Scientist: An arginine on a strand of the Campylobacter acyl-CoA thioester hydrolase, of the YbgC/YbaW family, meets both chains of this antibody Fv.

The target is MKIFYYEFIVGEDAIDVNHHANNAHYVIWMQEAANAHSNAVGDLIETNLAQNRTWMVRRHEIDYLGQLFLGDKVRVKTWTQPEKRSCSKRFYEFSKDGAPVASAVTTYVFYDLARGRPIAIPPEIAKLYED

The starting binder is VH: QVELVQSGAEVKKPGESLKISCKGSGYTFTSNAVGWVRQAPGKGLEWMGEINIDISPIEYSPSFQGQVTISADKSISTAYLQWSSLKASDTAMYYCARYYLFGLYFLYWGQGTLVTVSS VL: DIALTQPASVSGSPGQSITISCTGTSSDVGELPEVSWYQQHPGKAPKLMIYEDSERASGVSNRFSGSKSGNTASLTISGLQAEDEADYYCSSLDSSGTYDVFGGGTKLTVL

Computed backbone of the complex, before any changes:
């Protein structure tokens, strides 16, 4: 399943002193969307950790196009693209009422915790994100 | 600033044991894995294996499995390469190296330890 | 069980461009995993030049460029200079994606 949609409602925990969503809170929503997608395809955190493996974040890039306020309903379109054998980029499009609010990219590295270094993404994991 | 300092050159006879060391400092932006790379005189680089210095899992190249022992002492940030019985064919330069934290490549290299095994 | 094959030597004159190839030779190899290139001068440790197929390491001249297509990676050095005379090694992962593999090395001579 290549494309995944995640929805949330902006809560009080995300609102800053300027009465709109804190820009740092987008990272939390990105992690929630990524986890929801991974769970849906069977790329489970607990399964990977049991094998001493994990997806590590190398980089987040976020473009803020509009503002979010308390109670806004947000839809996140997210998908991944393998970039290298050990790396995958995850893309996010945040929208409110069909209008773009933000776009983002996360660079993930597949990591072997026992070896203490990155390893190639197993083909069986990569296939989970294909249609 | 990452630095990998290896123990000095060794001259040995066949059948002797040997343990060489690689001490690291300044581990900013490196993984916990320390690799060992062999270079026989006039020959190319050969990956021998690696160790996670924090929790001590070891990976050996199939070509070197059972021929050397890789180990580490976390308390002094040091990795080791050890032979129980040296052969003349073990004559080589031995490098330690560390991977970039998020990469599949050796970012930092030690200066090398020359091991000479002759009768 | 991937072997990375490099030419044993290449040569060029100052100011010219040369290319060093690195080819995977295992029957199980599809596209070659990420390739790195190392430069080694006599008596010195290897130095990272190119990582992730085409990215230059910090401080490396833009005369060095890398590329990869299918099962073959290439290191190109333009505007050859005397100090480029060295051994060059490619490196990648084996077919399992688990173990590091070096190419046999290429001696570059600048005539």
């Amino acid at each position: 399943m290549k494309i995944f949609y995640y929805e949330f409602i902006v809560g009080e925990d995300a609102i800053d002193v300027n009465h709109h969503a804190n820009n740092a809170h987008y990272v939390i929503w990105m992690q929630e969307a990524a986890n929801a997608h991974s769970n849906a395809v069977g790329d489970l955190i607990e399964t990977n950790l049991a094998q001493n493996r994990t997806w590590m974040v190398r980089r987040h890039e976020i473009d803020y196009l509009g503002q979010l306020f308390l109670g806004d309903k947000v839809r996140v379109k997210t998908w991944t693209q393998p970039e290298k054998r050990s790396c995958s980029k995850r893309f996010y499009e945040f929208s409110k009422d069909g209008a773009p609010v933000a776009s983002a990219v996360t660079t993930y590295v597949f990591y072997d915790l026992a070896r203490g270094r990155p390893i190639a993404i197993p083909p069986e994991i990569a296939k989970l994100y294909e249609d | 600033q990452v630095e990998l300092v290896q123990s000095g050159a060794e001259v040995k006879k066949p059948g002797e044991s040997l343990k060489i060391s690689c001490k690291g400092s300044g581990y900013t932006f490196t993984s916990n894995a320390v690799g060992w790379v062999r270079q026989a005189p006039g020959k190319g680089l050969e990956w021998m294996g690696e160790i996670n210095i924090d929790i001590s899992p070891i990976e050996y190249s199939p070509s070197f499995q059972g021929q050397v022992t890789i180990s580490a002492d976390k308390s002094i940030s040091t990795a080791y390469l050890q032979w129980s019985s040296l052969k003349a064919s073990d004559t080589a330069m031995y490098y330690c190296a560390r991977y970039y934290l998020f990469g599949l490549y050796f970012l930092y290299w030690g200066q090398g330890t020359l091991v000479t095994v002759s009768s | 069980d991937i072997a990375l094959t490099q030419p044993a030597s290449v040569s060029g004159s100052p100011g010219q461009s040369i290319t060093i190839s690195c080819t995977g030779t295992s029957s199980d190899v599809g596209e070659l995993p990420e390739v790195s290139w190392y430069q080694q001068h006599p008596g010195k440790a290897p130095k990272l030049m190119i990582y992730e197929d085409s990215e230059r390491a910090s401080g490396v001249s833009n005369r060095f460029s890398g590329s990869k297509s299918g099962n073959t990676a290439s290191l190109t050095i333009s505007g050859l200079q005397a100090e480029d005379e060295a051994d060059y090694y490619c490196s990648s992962l084996d077919s399992s994606g688990t173990y590091d593999v070096f190419g046999g090395g290429t001696k570059l001579t600048v005539l």

What surrounds that arginine?

Colleague: That is R117, part of a basic patch with R58, K84, R85 and R115. Binder residues carry HC or LC, for heavy or light chain, and the rest are the target's. Numbering is sequential along each chain. All structures and binding effects here are computed predictions, not measurements.

Scientist: Is binding enhanced by HC P57→Y?

Colleague: Yes, predicted binding is greatly enhanced. The CDR-H2 proline rests against A114 alone, while tyrosine also reaches R115, probably because its broad ring suits the long arginine side chain. This mutant becomes the incumbent, the best design so far and the base for further mutation.

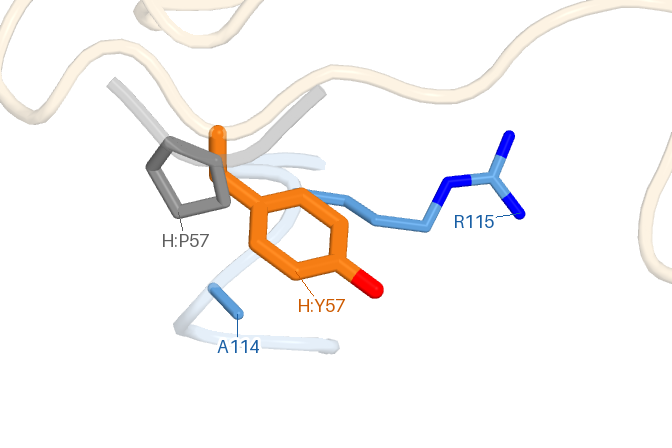
HC P57→Y, with the old side chain gray, the new one orange, and target A114 and R115 blue. In every panel, a dashed line is a polar contact in that particular model; the text follows the consensus of the predictions, so the two can differ.

Scientist: Does HC G103→I make it a weaker binder?

Colleague: Yes, weaker in the prediction. Either residue at this CDR-H3 position only grazes P118. HC L101 gains contact with Y111, but HC S31 and HC A33 leave R117, and HC N32 loses its backbone hydrogen bond with G116. The loop may need glycine's flexibility.

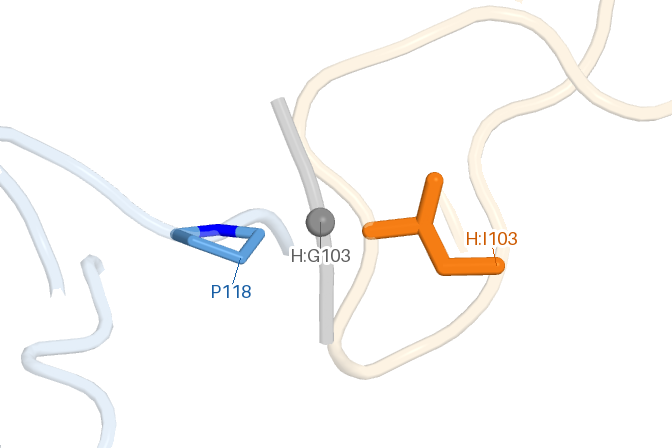
HC G103→I beside target P118.

Scientist: Would HC N52→L with HC E59→P be a step backward?

Colleague: Yes, modelled binding worsens sharply. In the incumbent's CDR-H2, HC N52 hydrogen-bonds to the A114 backbone, and both residues lie against R115. The mutant cannot be placed reliably on the target. Leucine's side chain cannot make that bond and proline may distort the backbone, but neither can be singled out.

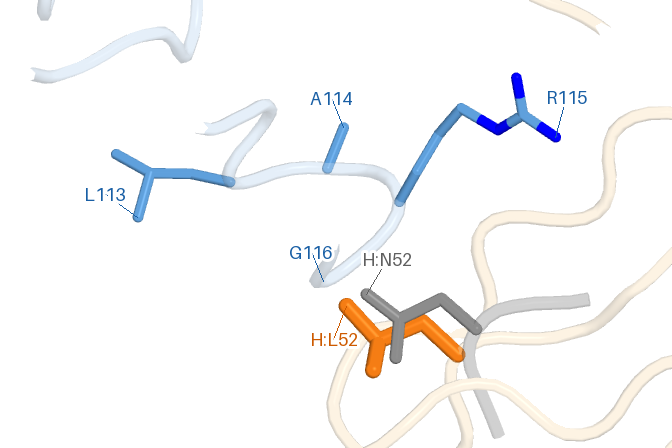
HC N52→L with target L113, A114, R115 and G116.

Scientist: Do HC L101→M and HC F102→V together enhance binding?

Colleague: No, predicted binding is much diminished. In CDR-H3, HC L101 has a backbone hydrogen bond to Y111, whereas methionine merely brushes Y111 and P118. HC F102 covers M56, R58 and V109, and valine falls short of V109. The HC N32 bond to G116 also goes. Reduced hydrophobic contact is a plausible cause, though the mutations are not separated.

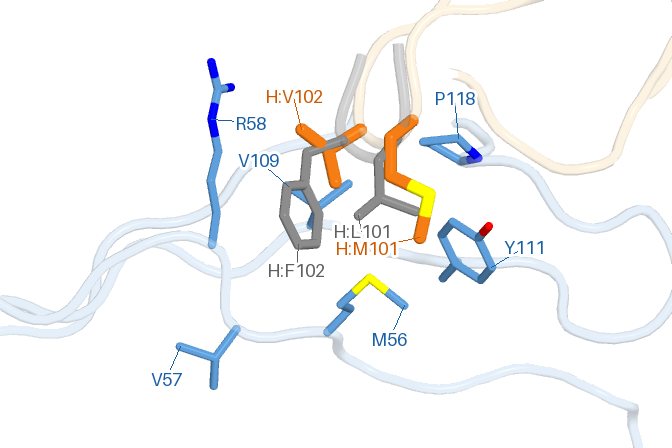
HC L101→M and HC F102→V with target M56, V57, R58, V109, Y111 and P118.

Scientist: Is the binder weaker with HC I55→T?

Colleague: No, it is predicted to be stronger. Like isoleucine, threonine in CDR-H2 sits against A114, but its hydroxyl adds a hydrogen bond to that residue's backbone. HC E50 also settles against R115. These gains seem to outweigh the loss of the HC S31 and HC A33 contacts with R117 and the HC N32 bond to G116. This is the new incumbent.

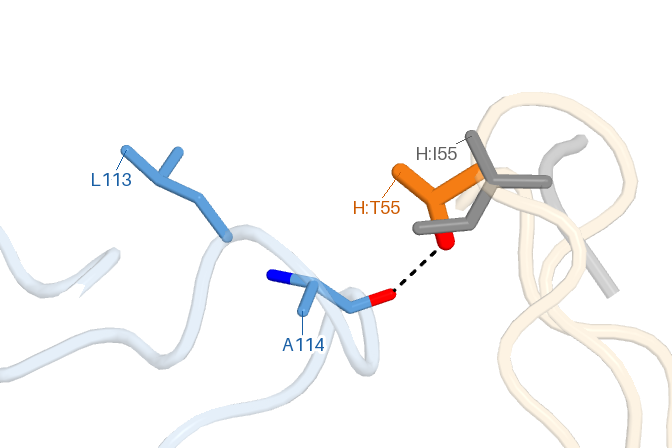
HC I55→T beside target L113 and A114.

Scientist: Would LC D53→S set the binder back?

Colleague: No, the prediction is more like standing still. This CDR-L2 aspartate hardly reaches K84 in the incumbent, and serine has no lasting contact. Neighbouring LC E52 gains a salt bridge to K84, perhaps compensating. The aspartate stays.

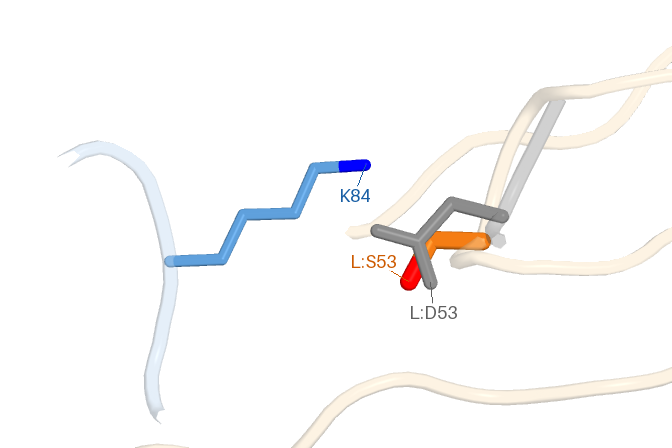
LC D53→S near target K84.

Scientist: Is binding enhanced by HC G103→R with LC E34→F?

Colleague: No, computed binding falls steeply. Beforehand, HC G103 skims P118 and LC E34, in CDR-L1, leans on K84. The mutant's pose is too uncertain to read. Adding a positive charge and removing a negative one probably suits this basic patch poorly, and bulk could also matter.

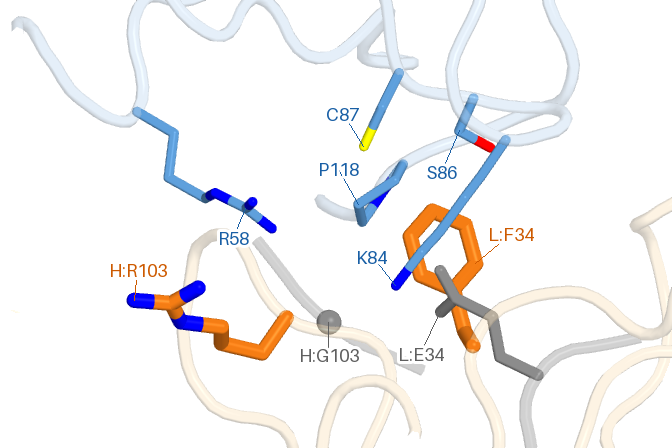
HC G103→R and LC E34→F with target R58, K84, S86, C87 and P118.

Scientist: Do HC V34→F and HC L104→N make a weaker binder?

Colleague: No, a stronger one by prediction, and both join the incumbent. In CDR-H3, leucine simply rests on P118, while asparagine hydrogen-bonds to R117 and the P118 backbone. LC D53 gains a salt bridge to K84 and LC G97 a backbone bond to R115, though HC E59 leaves R115. HC position 34, in CDR-H1, has no stable target contact either way. Asparagine looks the likelier contributor, but this pair cannot establish that.

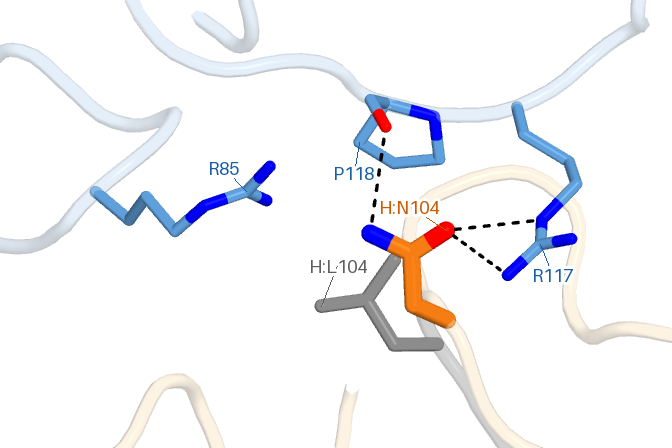
HC L104→N with target R85, R117 and P118.

Scientist: Would HC G103→P with LC G97→P be a step backward?

Colleague: Yes, expected binding worsens greatly. HC P103 meets R58 where glycine grazed P118. In CDR-L3, LC P97 loses glycine's backbone bond to R115. LC T98 gains a hydrogen bond to R85, while LC E52 loses its backbone bond to K84. Proline's rigid ring may strain either loop.

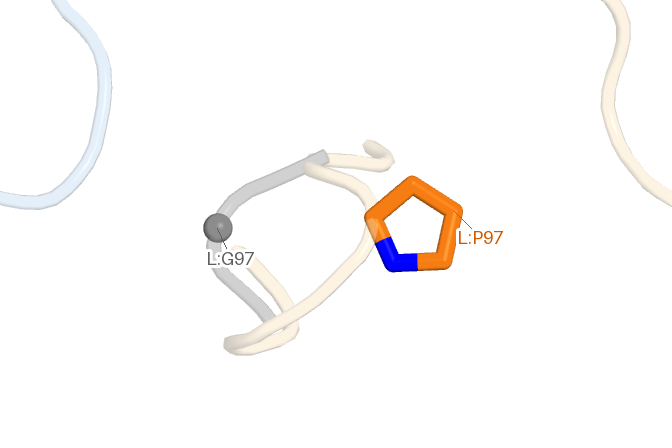
LC G97→P, with the old binder laid onto the new pose and no target residue near enough to draw.

Scientist: Does HC N52→S with HC N104→L enhance binding?

Colleague: No, it is diminished in the model. HC N52 bonds to the backbones of A114 and R115, which the shorter serine scarcely reaches. Leucine trades the hydrogen bonds to R117 and P118 for nonpolar contact with P118. HC E59 regains R115, but the LC D53 bridge and LC G97 bond disappear. Lost polar contacts at either position could be responsible.

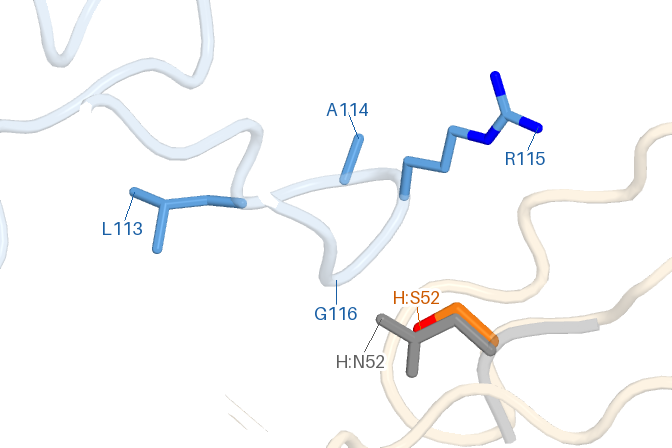
HC N52→S with target L113, A114, R115 and G116.

Scientist: Does HC T55→Y weaken the binder?

Colleague: No, predicted binding is about unchanged. Tyrosine gives up threonine's bond to the A114 backbone but lies across both L113 and A114, and nearby hydrogen bonds switch partners. Broader contact may repay the lost bond. The incumbent keeps threonine.

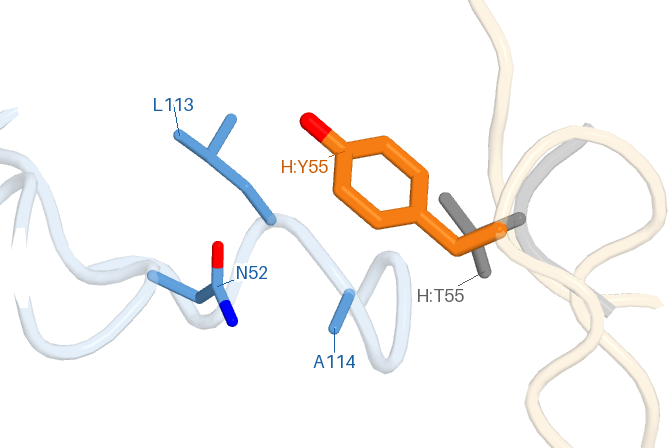
HC T55→Y with the target's own N52, L113 and A114.

Scientist: Would HC E50→W be a step backward?

Colleague: Yes, modelled binding worsens. This CDR-H2 glutamate forms salt bridges with R115 and R117. Tryptophan touches both but cannot balance their charge, which likely explains the drop. LC G97 and LC T98 also lose their backbone bonds to R115.

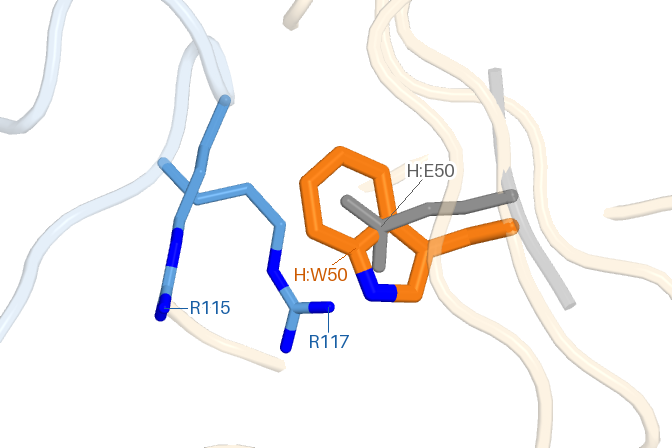
HC E50→W with target R115 and R117.

Scientist: Is binding enhanced by LC Y51→F?

Colleague: No, it is computed to be essentially unaltered. This framework tyrosine only brushes R58, and phenylalanine makes no persistent contact, so the hydroxyl seems dispensable. The LC G97 bond to R115 is lost without evident cost. The incumbent stands.

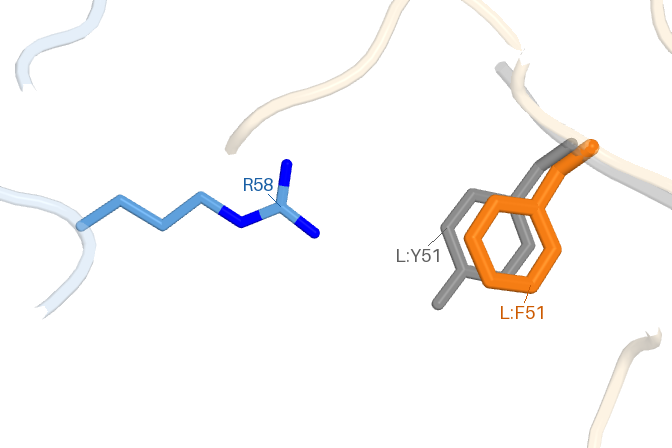
LC Y51→F near target R58.

Scientist: Does HC N104→D make it a weaker binder?

Colleague: No, expected binding is about the same. Aspartate replaces the hydrogen bonds to R117 and P118 with salt bridges to R85 and R117, and LC L93 meets R85. However, HC E50 sits less snugly against R117, and the LC D53 bridge and LC G97 bond go. Gains and losses may cancel, and asparagine remains.

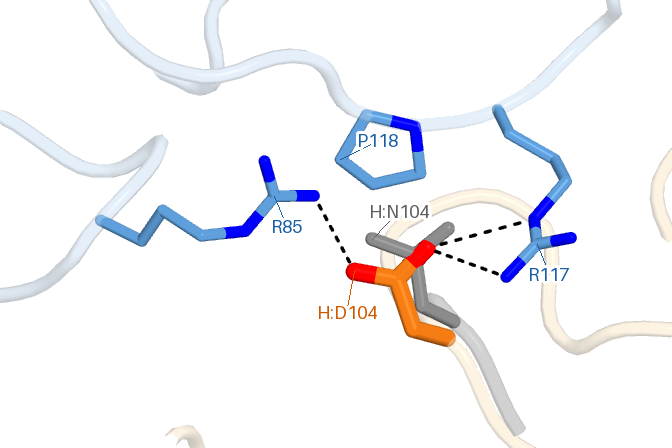
HC N104→D with target R85, R117 and P118.

Scientist: Would HC Y100→S be a step backward?

Colleague: No, predicted binding stands still. This CDR-H3 tyrosine has only a glancing contact with R58, and serine has none that lasts, suggesting the ring adds little. The mutation is not kept.

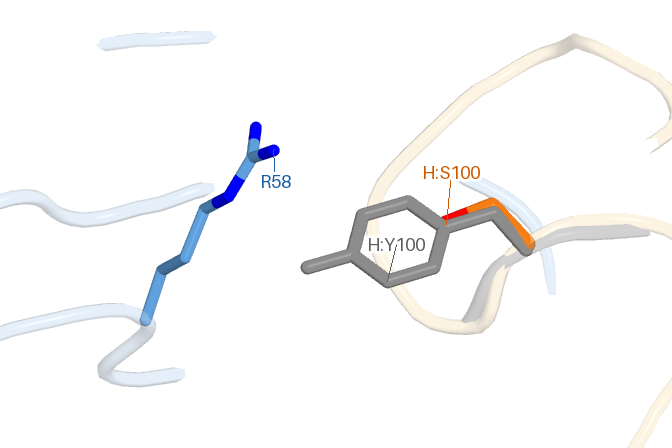
HC Y100→S near target R58.

Scientist: Which design ranks highest overall?

Colleague: The one carrying HC V34→F, HC I55→T, HC P57→Y and HC L104→N. It is predicted to bind far better than the start, with a confidently modelled interface.

Its sequence is VH: QVELVQSGAEVKKPGESLKISCKGSGYTFTSNAFGWVRQAPGKGLEWMGEINIDTSYIEYSPSFQGQVTISADKSISTAYLQWSSLKASDTAMYYCARYYLFGNYFLYWGQGTLVTVSS VL: DIALTQPASVSGSPGQSITISCTGTSSDVGELPEVSWYQQHPGKAPKLMIYEDSERASGVSNRFSGSKSGNTASLTISGLQAEDEADYYCSSLDSSGTYDVFGGGTKLTVL

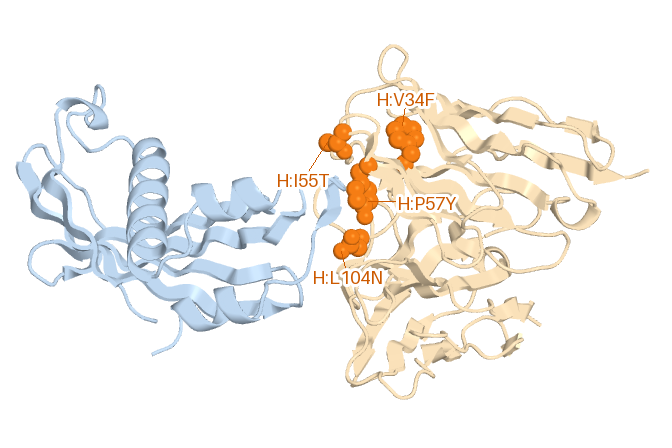
The final complex, with the target pale blue, the binder pale orange and the side chains that differ from the start as orange spheres.

Scientist: So what does this target want from a binder?

Colleague: The predictions favor acidic and hydrogen-bonding partners for its arginines and exposed backbone. That means glutamate at HC 50 for R115 and R117, and probably asparagine at HC 52 and asparagine or aspartate at HC 104. They favor tyrosine at HC 57 over A114 and R115, and threonine or tyrosine at HC 55. The best model also keeps HC F102 against M56 and V109, and pairs LC E34, LC E52, LC D53 and LC D100 with R85, R58, K84 and R117 respectively, although a new salt bridge does not guarantee a gain.

They argue against trading HC E50's charge for bulk, and against replacing HC G103, where every substitution fares worse, though only isoleucine appears alone. Paired mutations also suggest caution about shrinking HC F102, putting prolines into the binding loops or adding positive charge.